# Antibody substitutions against a Gemmatimonadota antibiotic biosynthesis monooxygenase

Target sequence: MPRTLTMSRVRVRAGAEGDYLAAIRELAALHEARGRHLWVFRGAGRPGRFLECSESRDADTHRTVAPATDGERRLEARIRAVAEYEPEAWDLWEEVRSES

Starting antibody Fv, numbered sequentially along each chain: VH: DVQLQESGPSLVKPSQTLSLTCSVTGDSVSYRAWSWIRKFPGNRLEYMGYVNVYDYTAYNPSLKSRISITRDTSKNQYYLDLNSVTTEDTATYYCANNSLYYWGQGTLVTVSA VL: DIVLTQSPATLSVTPGNSVSLSCRASQSLDDRLHWYQQKSHESPRLLIKYATTLESGIPSRFSGSGSGTDFTLSINSVETEDFGMYFCQQAYIELLTFGGGTKLEIK

Here is the predicted structure of the unmutated complex.
């Protein structure tokens, strides 16, 4: 099963980067229990622009079997209060490996 | 290839709930955000909302109290429920991925007494 | 909400001539503007994404230009299969909106 990745471009409201980063760090910690590893990158020279990269060992691990918890939903609402996700957010990508 | 197919009733009475199913093949409902769009008579398109991979939803404010979008990852389907319909809800309904690359063929729903 | 105003509402053209369709946004979208074609009894088809990027499989006679608030879809040498509705769509905020459409019809 190939390793998987989602990449989401995010625009954060002016003055709200601190709130965004605090909330996304909390969400990343909760996602670790599901086997998802989240990195957040700042857009170089582009204030308020971020790239979220979420990696899992395979597509089944990336897929949530259990429903989102109330805590996860509240964190997502906190993030959405200050950030806009582009429509391609959460589209799944699979690692391409060389064959041996 | 990714294919989406809408299904449900073609006729609904006023005040009832319009319920539609989108069946997805060639992709997993669990891998993306998925949306519903409708086209009114007269060719106006309206984006209705989406559900994402974490079951977070976002809805057009004009529909917020009446709309529900849900999914069933075990059936690879997602759904539209629109409550308390009127004749103004007569439209062709489309399912699509949220980037709007892949569209279903559309299903006409008429709201009529 | 973001309002997209398309003009003209109807455009009559003789095949072989070139046309331009306008979409104006109520606020800056940067390049988050897409163009769709919809023929009778078909689903919308993506033509141009991000204002200028031609979608795979779309003929090169289609092109897009503009950024910010003013966007143009151009069709060089219109062919008979090009007649139908054209919609612009903003992808700047998550509750997407469409323009009112331009009907391209044979003169």
């Amino acid at each position: 099963m190939p390793r998987t990745l989602t990449m989401s471009r995010v625009r954060v409201r002016a003055g709200a980067e601190g709130d965004y980063l605090a909330a996304i760090r909390e969400l990343a910690a909760l996602h670790e229990a599901r086997g998802r590893h989240l990195w957040v990158f700042r857009g170089a020279g582009r204030p308020g622009r971020f790239l979220e990269c979420s990696e899992s060992r395979d597509a089944d691990t990336h897929r949530t079997v259990a429903p989102a918890t109330d805590g996860e939903r509240r964190l997502e609402a906190r993030i959405r209060a200050v950030a806009e996700y582009e429509p391609e957010a959460w589209d799944l990508w699979e690692e391409v490996r060389s064959e041996s | 290839d990714v294919q989406l197919q809408e299904s449900g009733p073609s006729l609904v009475k006023p005040s009832q709930t319009l319920s539609l199913t989108c069946s997805v093949t060639g992709d997993s409902v669990s891998y993306r955000a998925w949306s519903w769009i409708r086209k009114f008579p007269g060719n106006r398109l309206e984006y209705m909302g989406y559900v994402n991979v974490y079951d977070y939803t976002a809805y057009n404010p004009s529909l917020k109290s009446r709309i529900s979008i849900t999914r069933d990852t075990s059936k690879n389907q997602y759904y539209l429920d629109l409550n308390s319909v009127t004749t103004e809800d007569t439209a062709t309904y489309y399912c699509a991925n949220n980037s709007l690359y892949y569209w279903g063929q559309g299903t006409l729903v008429t709201v009529s007494a | 909400d973001i309002v997209l105003t398309q003009s003209p509402a109807t455009l009559s053209v003789t095949p072989g001539n070139s046309v331009s369709l306008s979409c104006r946004a109520s606020q800056s979208l940067d390049d988050r503007l897409h163009w769709y074609q919809q023929k009778s009894h078909e689903s919308p088809r993506l033509l141009i994404k991000y204002a200028t990027t031609l979608e795979s499989g779309i003929p090169s006679r289609f092109s897009g230009s503009g950024s910010g608030t003013d966007f143009t879809l151009s069709i060089n040498s219109v062919e008979t299969e090009d007649f139908g509705m054209y919609f612009c769509q903003q992808a700047y905020i998550e509750l997407l909106t469409f323009g009112g459409g331009t009907k391209l019809e044979i003169k």

All structures here, and every verdict on whether binding rises, falls or holds, are computed rather than measured.

## Light tyrosine 92 to isoleucine

Light Tyr92, in CDR-L3, lies against target Arg11 and hydrogen-bonds to it through the backbone. Putting isoleucine here is predicted to loosen the antibody's grip greatly. The variant has no reliable pose to inspect, but a flat ring probably supports arginine's guanidinium group better than a branched aliphatic side chain does.

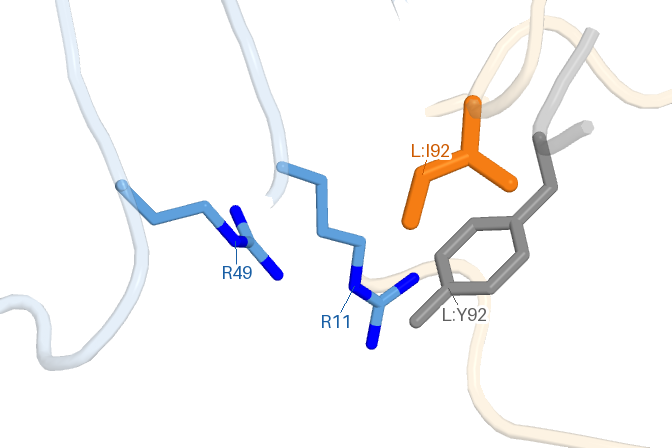
Light tyrosine 92 to isoleucine near target Arg11 and Arg49, with the old side chain gray, the new one orange and target residues blue. The close-ups each come from a single predicted structure, whose polar contacts are dashed; the description keeps to bonds found in a majority of the models.

## Heavy tyrosine 54 to phenylalanine and asparagine 98 to tyrosine

Heavy Tyr54, in CDR-H2, contacts target His31, Arg36 and Glu76, while heavy Asn98, in CDR-H3, only grazes target Pro87. Relative to the baseline, the pair makes the predicted interaction far weaker. No dependable pose emerges, so this round cannot separate losing a hydroxyl at 54 from adding bulk at 98.

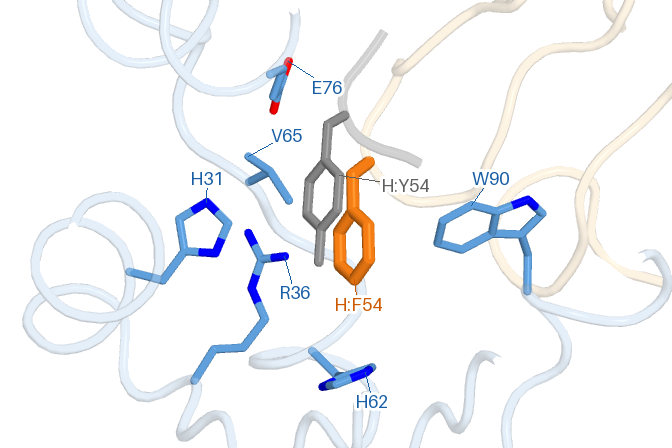
Heavy tyrosine 54 to phenylalanine near target His31, Arg36, Glu76 and Trp90.

## Heavy tyrosine 54 to leucine

This substitution replaces the ring resting on target His31, Arg36 and Glu76 with an aliphatic group. The prediction flags a large affinity loss. The pose is again uncertain, though histidine and arginine both favor aromatic partners, which may explain why leucine falls short.

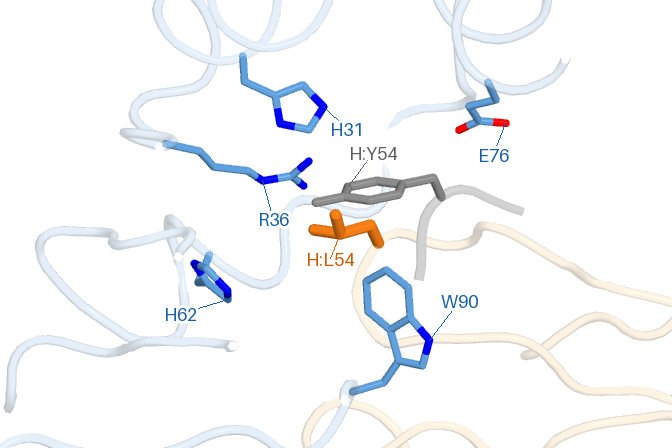
Heavy tyrosine 54 to leucine near target His31, Arg36 and Glu76.

## Light glutamate 94 to methionine

Light Glu94, in CDR-L3, forms a salt bridge with target Arg80 and a backbone hydrogen bond to target Glu84, whose negative charge sits close to its own. With methionine, computed binding is greatly improved, and this becomes the baseline.

Light Met94 packs against target Pro87 and makes a backbone-to-backbone hydrogen bond with target Tyr85. Relieving repulsion and adding nonpolar contact probably outweigh the lost salt bridge. Distant contacts shift too: heavy Tyr54 gains hydrogen bonds to target Thr6 and His62, and light Asp30 loses its salt bridge to target Arg49.

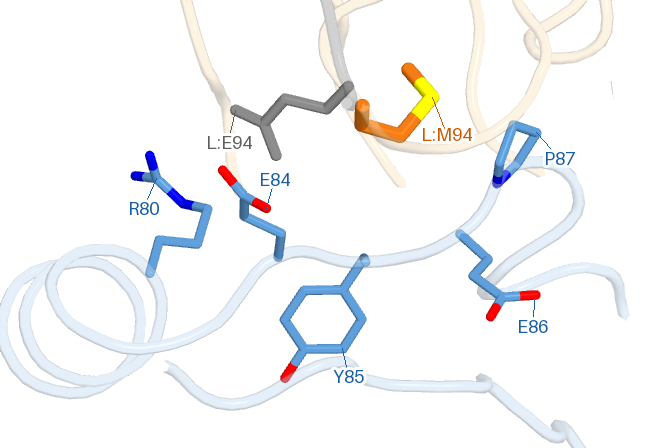
Light glutamate 94 to methionine near target Arg80, Glu84, Tyr85 and Pro87.

## Heavy tyrosine 31 to phenylalanine and tyrosine 101 to leucine

Heavy Tyr31, in CDR-H1, touches target Arg63 and Leu92, and heavy Tyr101, in CDR-H3, hydrogen-bonds to target Glu88. Grafting both substitutions onto the baseline sharply loosens its predicted grip.

Heavy Phe31 keeps its packing and backbone bond with target Leu92 but trades Arg63 for Ala59. Heavy Leu101 makes no lasting contact, and heavy Ser30 loses its hydrogen bond to target Arg63. Lost polar contacts may be the cost, but neither substitution is isolated.

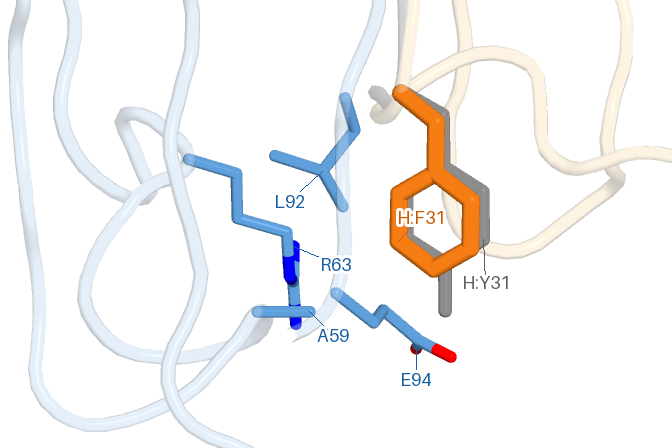
Heavy tyrosine 31 to phenylalanine near target Ala59, Arg63 and Leu92.

## Heavy tyrosine 56 to arginine

Heavy Tyr56, in CDR-H2, spans target Leu27, Ala68, Glu72 and Glu76 and hydrogen-bonds to target His31. Arginine makes the modelled interaction weaker than the baseline's. It forms a salt bridge with target Glu76 but loses Leu27, His31 and Glu72. A flexible, charged side chain may suit this partly nonpolar patch poorly, despite the nearby glutamates.

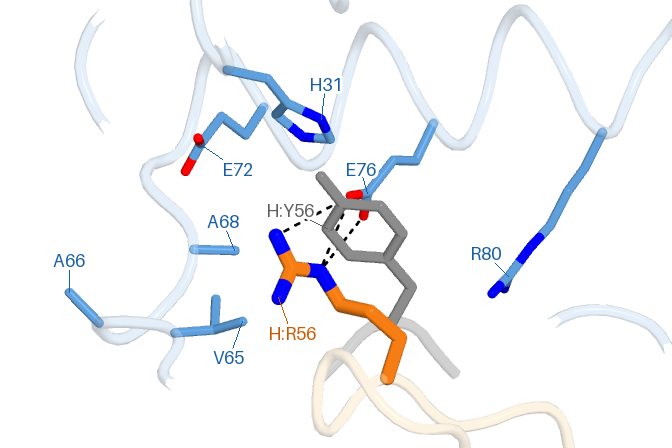
Heavy tyrosine 56 to arginine near target His31, Ala68, Glu72 and Glu76.

## Heavy tyrosine 54 to phenylalanine

With light Met94 present, heavy Tyr54 contacts target His31, Arg36, His62 and Trp90 and hydrogen-bonds to target Thr6 and His62. Phenylalanine brings a predicted affinity gain and is carried forward.

The ring keeps target His31, Arg36 and His62 without either hydrogen bond, while heavy Asp55 gains contact with target Ala68. Burying a hydroxyl means stripping away its water, and those bonds may not have repaid that cost. The earlier loss with phenylalanine involved both a different baseline and heavy Tyr98.

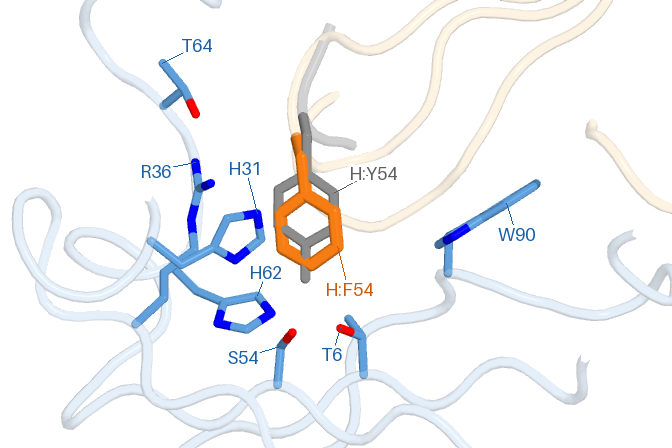
Heavy tyrosine 54 to phenylalanine near target Thr6, His31, Arg36 and His62.

## Heavy serine 99 to glutamate

Heavy Ser99, in CDR-H3, just brushes target Glu88. With glutamate, computed binding is severely weakened. No trustworthy pose results, but repulsion from that neighboring carboxylate is a plausible cause.

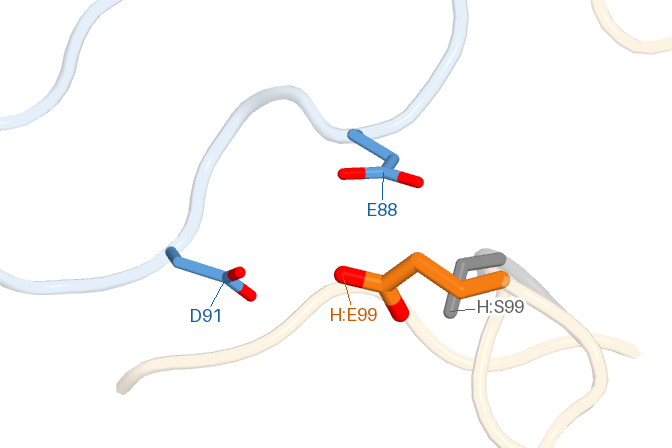
Heavy serine 99 to glutamate, laid onto the earlier design's pose, near target Glu88 and Asp91.

## Heavy asparagine 98 to tyrosine

Heavy Asn98 now makes only glancing contact with target Ala89 and Trp90. Introducing tyrosine greatly loosens the baseline's predicted grip.

The ring packs against both residues and hydrogen-bonds to the backbone of target Tyr85. However, light Tyr50 loses its hydrogen bond to target Glu88, and light Leu96 leaves target Pro87. The extra bulk probably displaces this target loop, which could also explain the earlier result with heavy Tyr98.

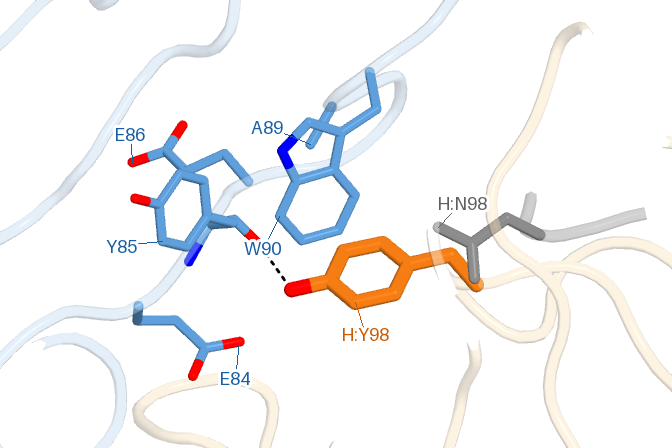
Heavy asparagine 98 to tyrosine near target Tyr85, Ala89 and Trp90.

## Heavy valine 53 to leucine and light leucine 96 to phenylalanine

Heavy Val53, in CDR-H2, rests on target Trp90, and light Leu96, in CDR-L3, on target Pro87. Together the substitutions make the predicted interaction stronger, and both join the baseline.

Heavy Leu53 adds target Leu92 and a backbone-to-backbone hydrogen bond with target Thr64, while light Phe96 stays on Pro87. Heavy Tyr31 gains a hydrogen bond to target Asp60 as heavy Tyr101 loses its bond to target Glu88. Larger nonpolar groups may fill the interface better, though their shares of the gain are unknown.

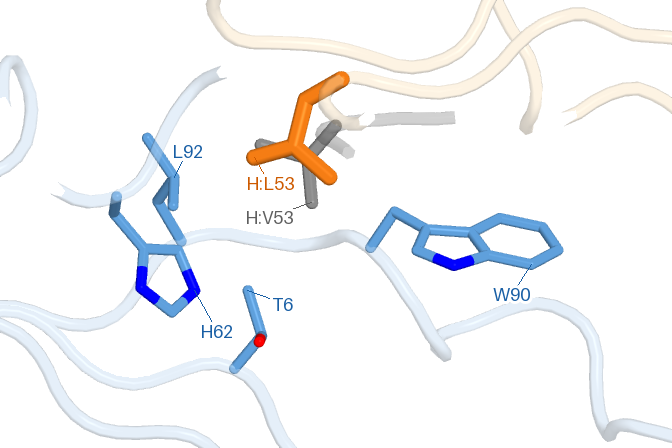
Heavy valine 53 to leucine near target Trp90 and Leu92.

## Heavy tyrosine 56 to methionine and light tyrosine 92 to histidine

Heavy Tyr56 covers target Leu27, His31, Ala68, Glu72 and Glu76, while light Tyr92 packs against and hydrogen-bonds to target Arg11. The prediction flags an affinity loss for this pair. Light His92 preserves both interactions, whereas heavy Met56 retains only the two glutamates. That points tentatively toward position 56, without ruling out a cost from histidine.

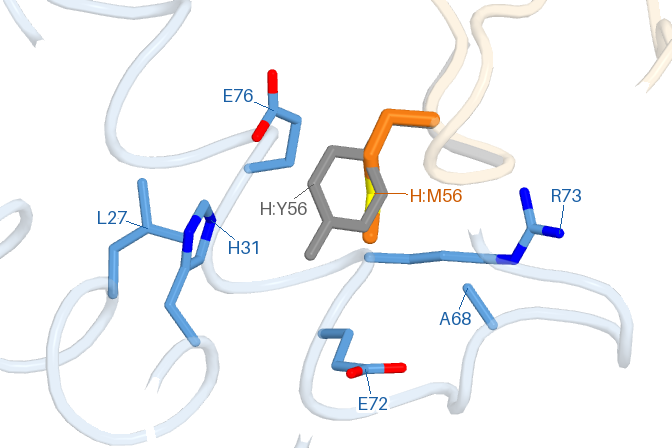
Heavy tyrosine 56 to methionine near target Leu27, His31, Glu72 and Glu76.

## Heavy tyrosine 56 to valine and light tyrosine 92 to tryptophan

The same tyrosines change, heavy Tyr56 on its broad patch and light Tyr92 on target Arg11. Computed binding is weakened against the baseline. Heavy Val56 reaches only target Glu76, and light Trp92 meets Arg11 without a hydrogen bond. Valine's short reach, the missing bond or both could be responsible.

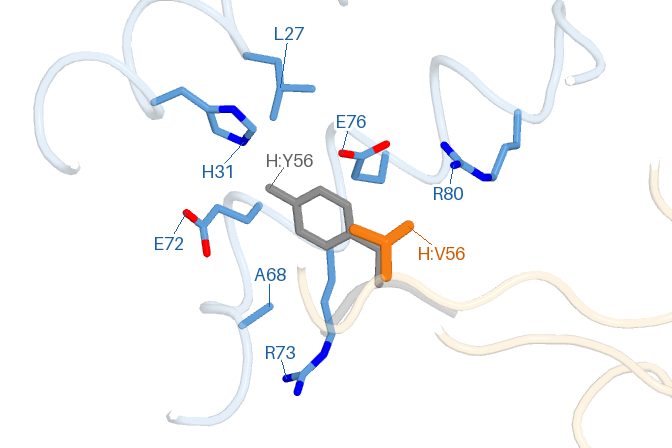
Heavy tyrosine 56 to valine near target Leu27, His31, Glu72 and Glu76.

## Heavy serine 30 to alanine and phenylalanine 54 to tyrosine

Heavy Ser30, in CDR-H1, hydrogen-bonds to target Arg63, and heavy Phe54 sits among target His31, Arg36, His62 and Trp90. Grafting in both substitutions is predicted to loosen the grip considerably.

Heavy Ala30 loses the hydrogen bond, while heavy Tyr54 regains its bonds to target Thr6 and His62. This agrees with the earlier preference for phenylalanine, although alanine may contribute to the drop.

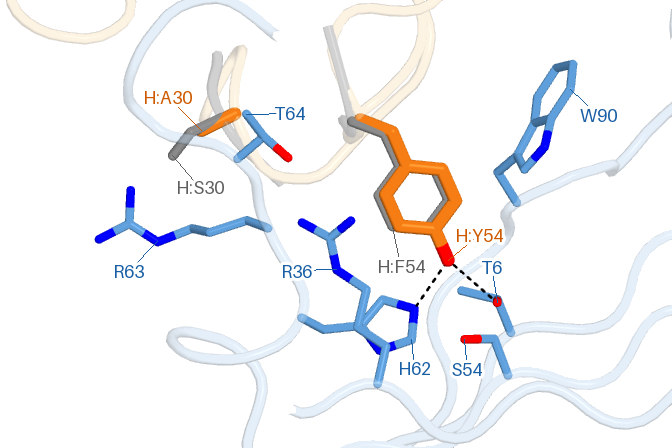
Heavy serine 30 to alanine and phenylalanine 54 to tyrosine near target Thr6, His62 and Arg63.

## Heavy serine 28 to alanine and arginine 32 to alanine

In CDR-H1, heavy Ser28 skims target Arg63 and heavy Arg32 skims target Leu92. The alanines make the predicted interaction neither clearly stronger nor weaker, so the baseline stays. Neither holds a stable contact, suggesting that the original side chains contribute little in this pose.

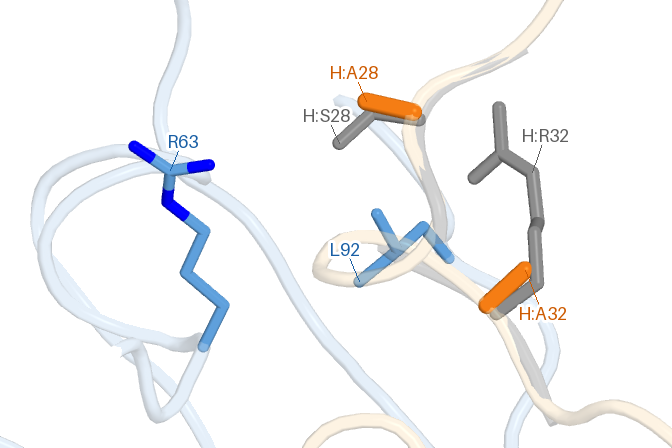
Heavy serine 28 and arginine 32, each changed to alanine, near target Arg63 and Leu92.

## Light phenylalanine 96 to isoleucine

Light Phe96 lies against target Pro87. Isoleucine is flagged for a large predicted affinity loss. It no longer holds the proline, and heavy Tyr31 loses its hydrogen bond to target Asp60. Leucine and phenylalanine both reach Pro87, so isoleucine's branching close to the backbone may give it an unsuitable shape.

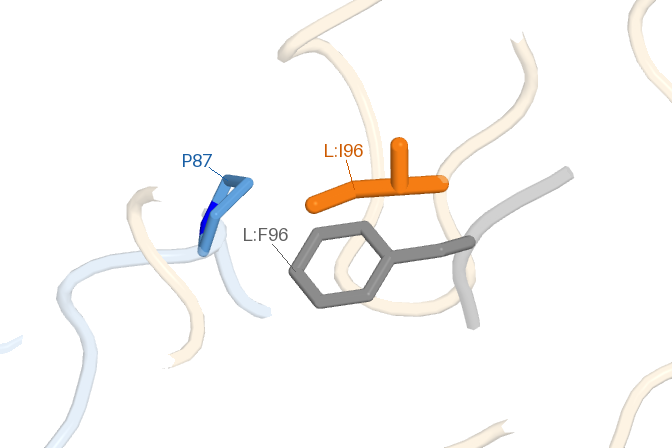
Light phenylalanine 96 to isoleucine near target Pro87.

## Heavy tyrosine 56 to leucine and light isoleucine 93 to valine

Heavy Tyr56 still spans its patch from target Leu27 to Glu76, and light Ile93, in CDR-L3, lies along target Glu84, Tyr85 and Glu86. Computed binding is about unchanged with this pair, and the baseline is retained.

Heavy Leu56 touches target Glu72, Arg73 and Glu76, while light Val93 keeps only target Glu84. The contacts do not explain why this is tolerated when the pair containing methionine is not, but an aromatic ring at 56 appears dispensable here.

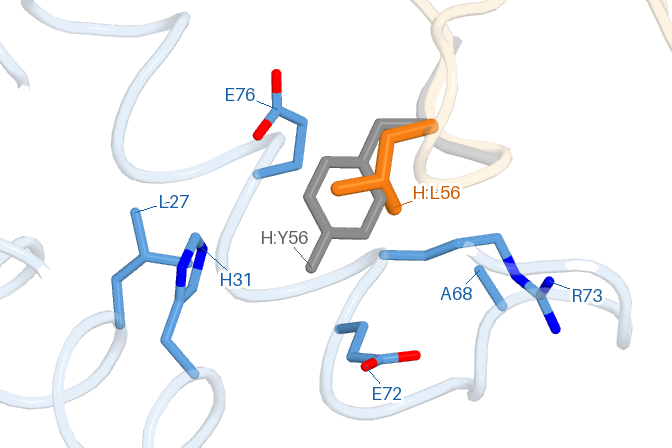
Heavy tyrosine 56 to leucine near target His31, Glu72, Arg73 and Glu76.

## The best design

The best design carries heavy valine 53 to leucine, heavy tyrosine 54 to phenylalanine, light glutamate 94 to methionine and light leucine 96 to phenylalanine. It is predicted to bind far better than the starting antibody, with a confidently modelled interface.

Final sequence: VH: DVQLQESGPSLVKPSQTLSLTCSVTGDSVSYRAWSWIRKFPGNRLEYMGYVNLFDYTAYNPSLKSRISITRDTSKNQYYLDLNSVTTEDTATYYCANNSLYYWGQGTLVTVSA VL: DIVLTQSPATLSVTPGNSVSLSCRASQSLDDRLHWYQQKSHESPRLLIKYATTLESGIPSRFSGSGSGTDFTLSINSVETEDFGMYFCQQAYIMLFTFGGGTKLEIK

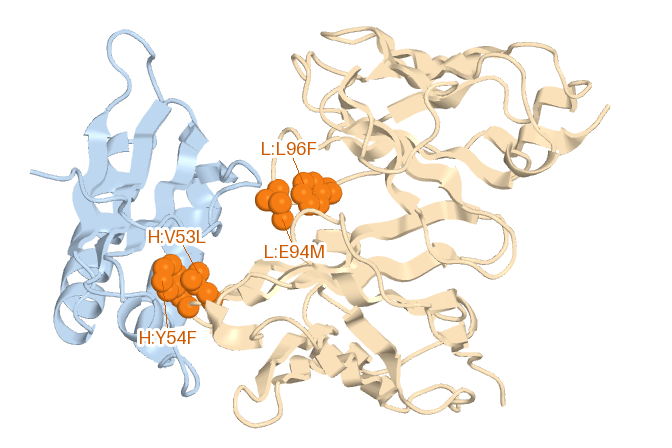
The whole final complex, with the target pale blue, the antibody pale orange and side chains that differ from the start as orange spheres.

## What this target wants from a binder

The predictions favor nonpolar contact with target Pro87, supplied by light Met94 and Phe96, and with target Trp90 and Leu92, supplied by heavy Leu53. Among target His31, Arg36 and His62, they favor a ring without a hydroxyl at heavy 54. Tyrosine remains the best-supported choice at light 92, against target Arg11, and at heavy 56, although leucine is tolerated there alongside light Val93. Heavy Ser30 and Tyr31 provide hydrogen bonds to target Arg63 and Asp60 that look worth keeping, though neither is tested alone.

The predictions disfavor glutamate at light 94 and heavy 99, both beside target glutamates, as well as tyrosine at heavy 98, leucine at heavy 54, arginine at heavy 56 and isoleucine at light 92 or 96. Across these rounds, fit and the avoidance of like charges appear to matter more than an added hydrogen bond or salt bridge.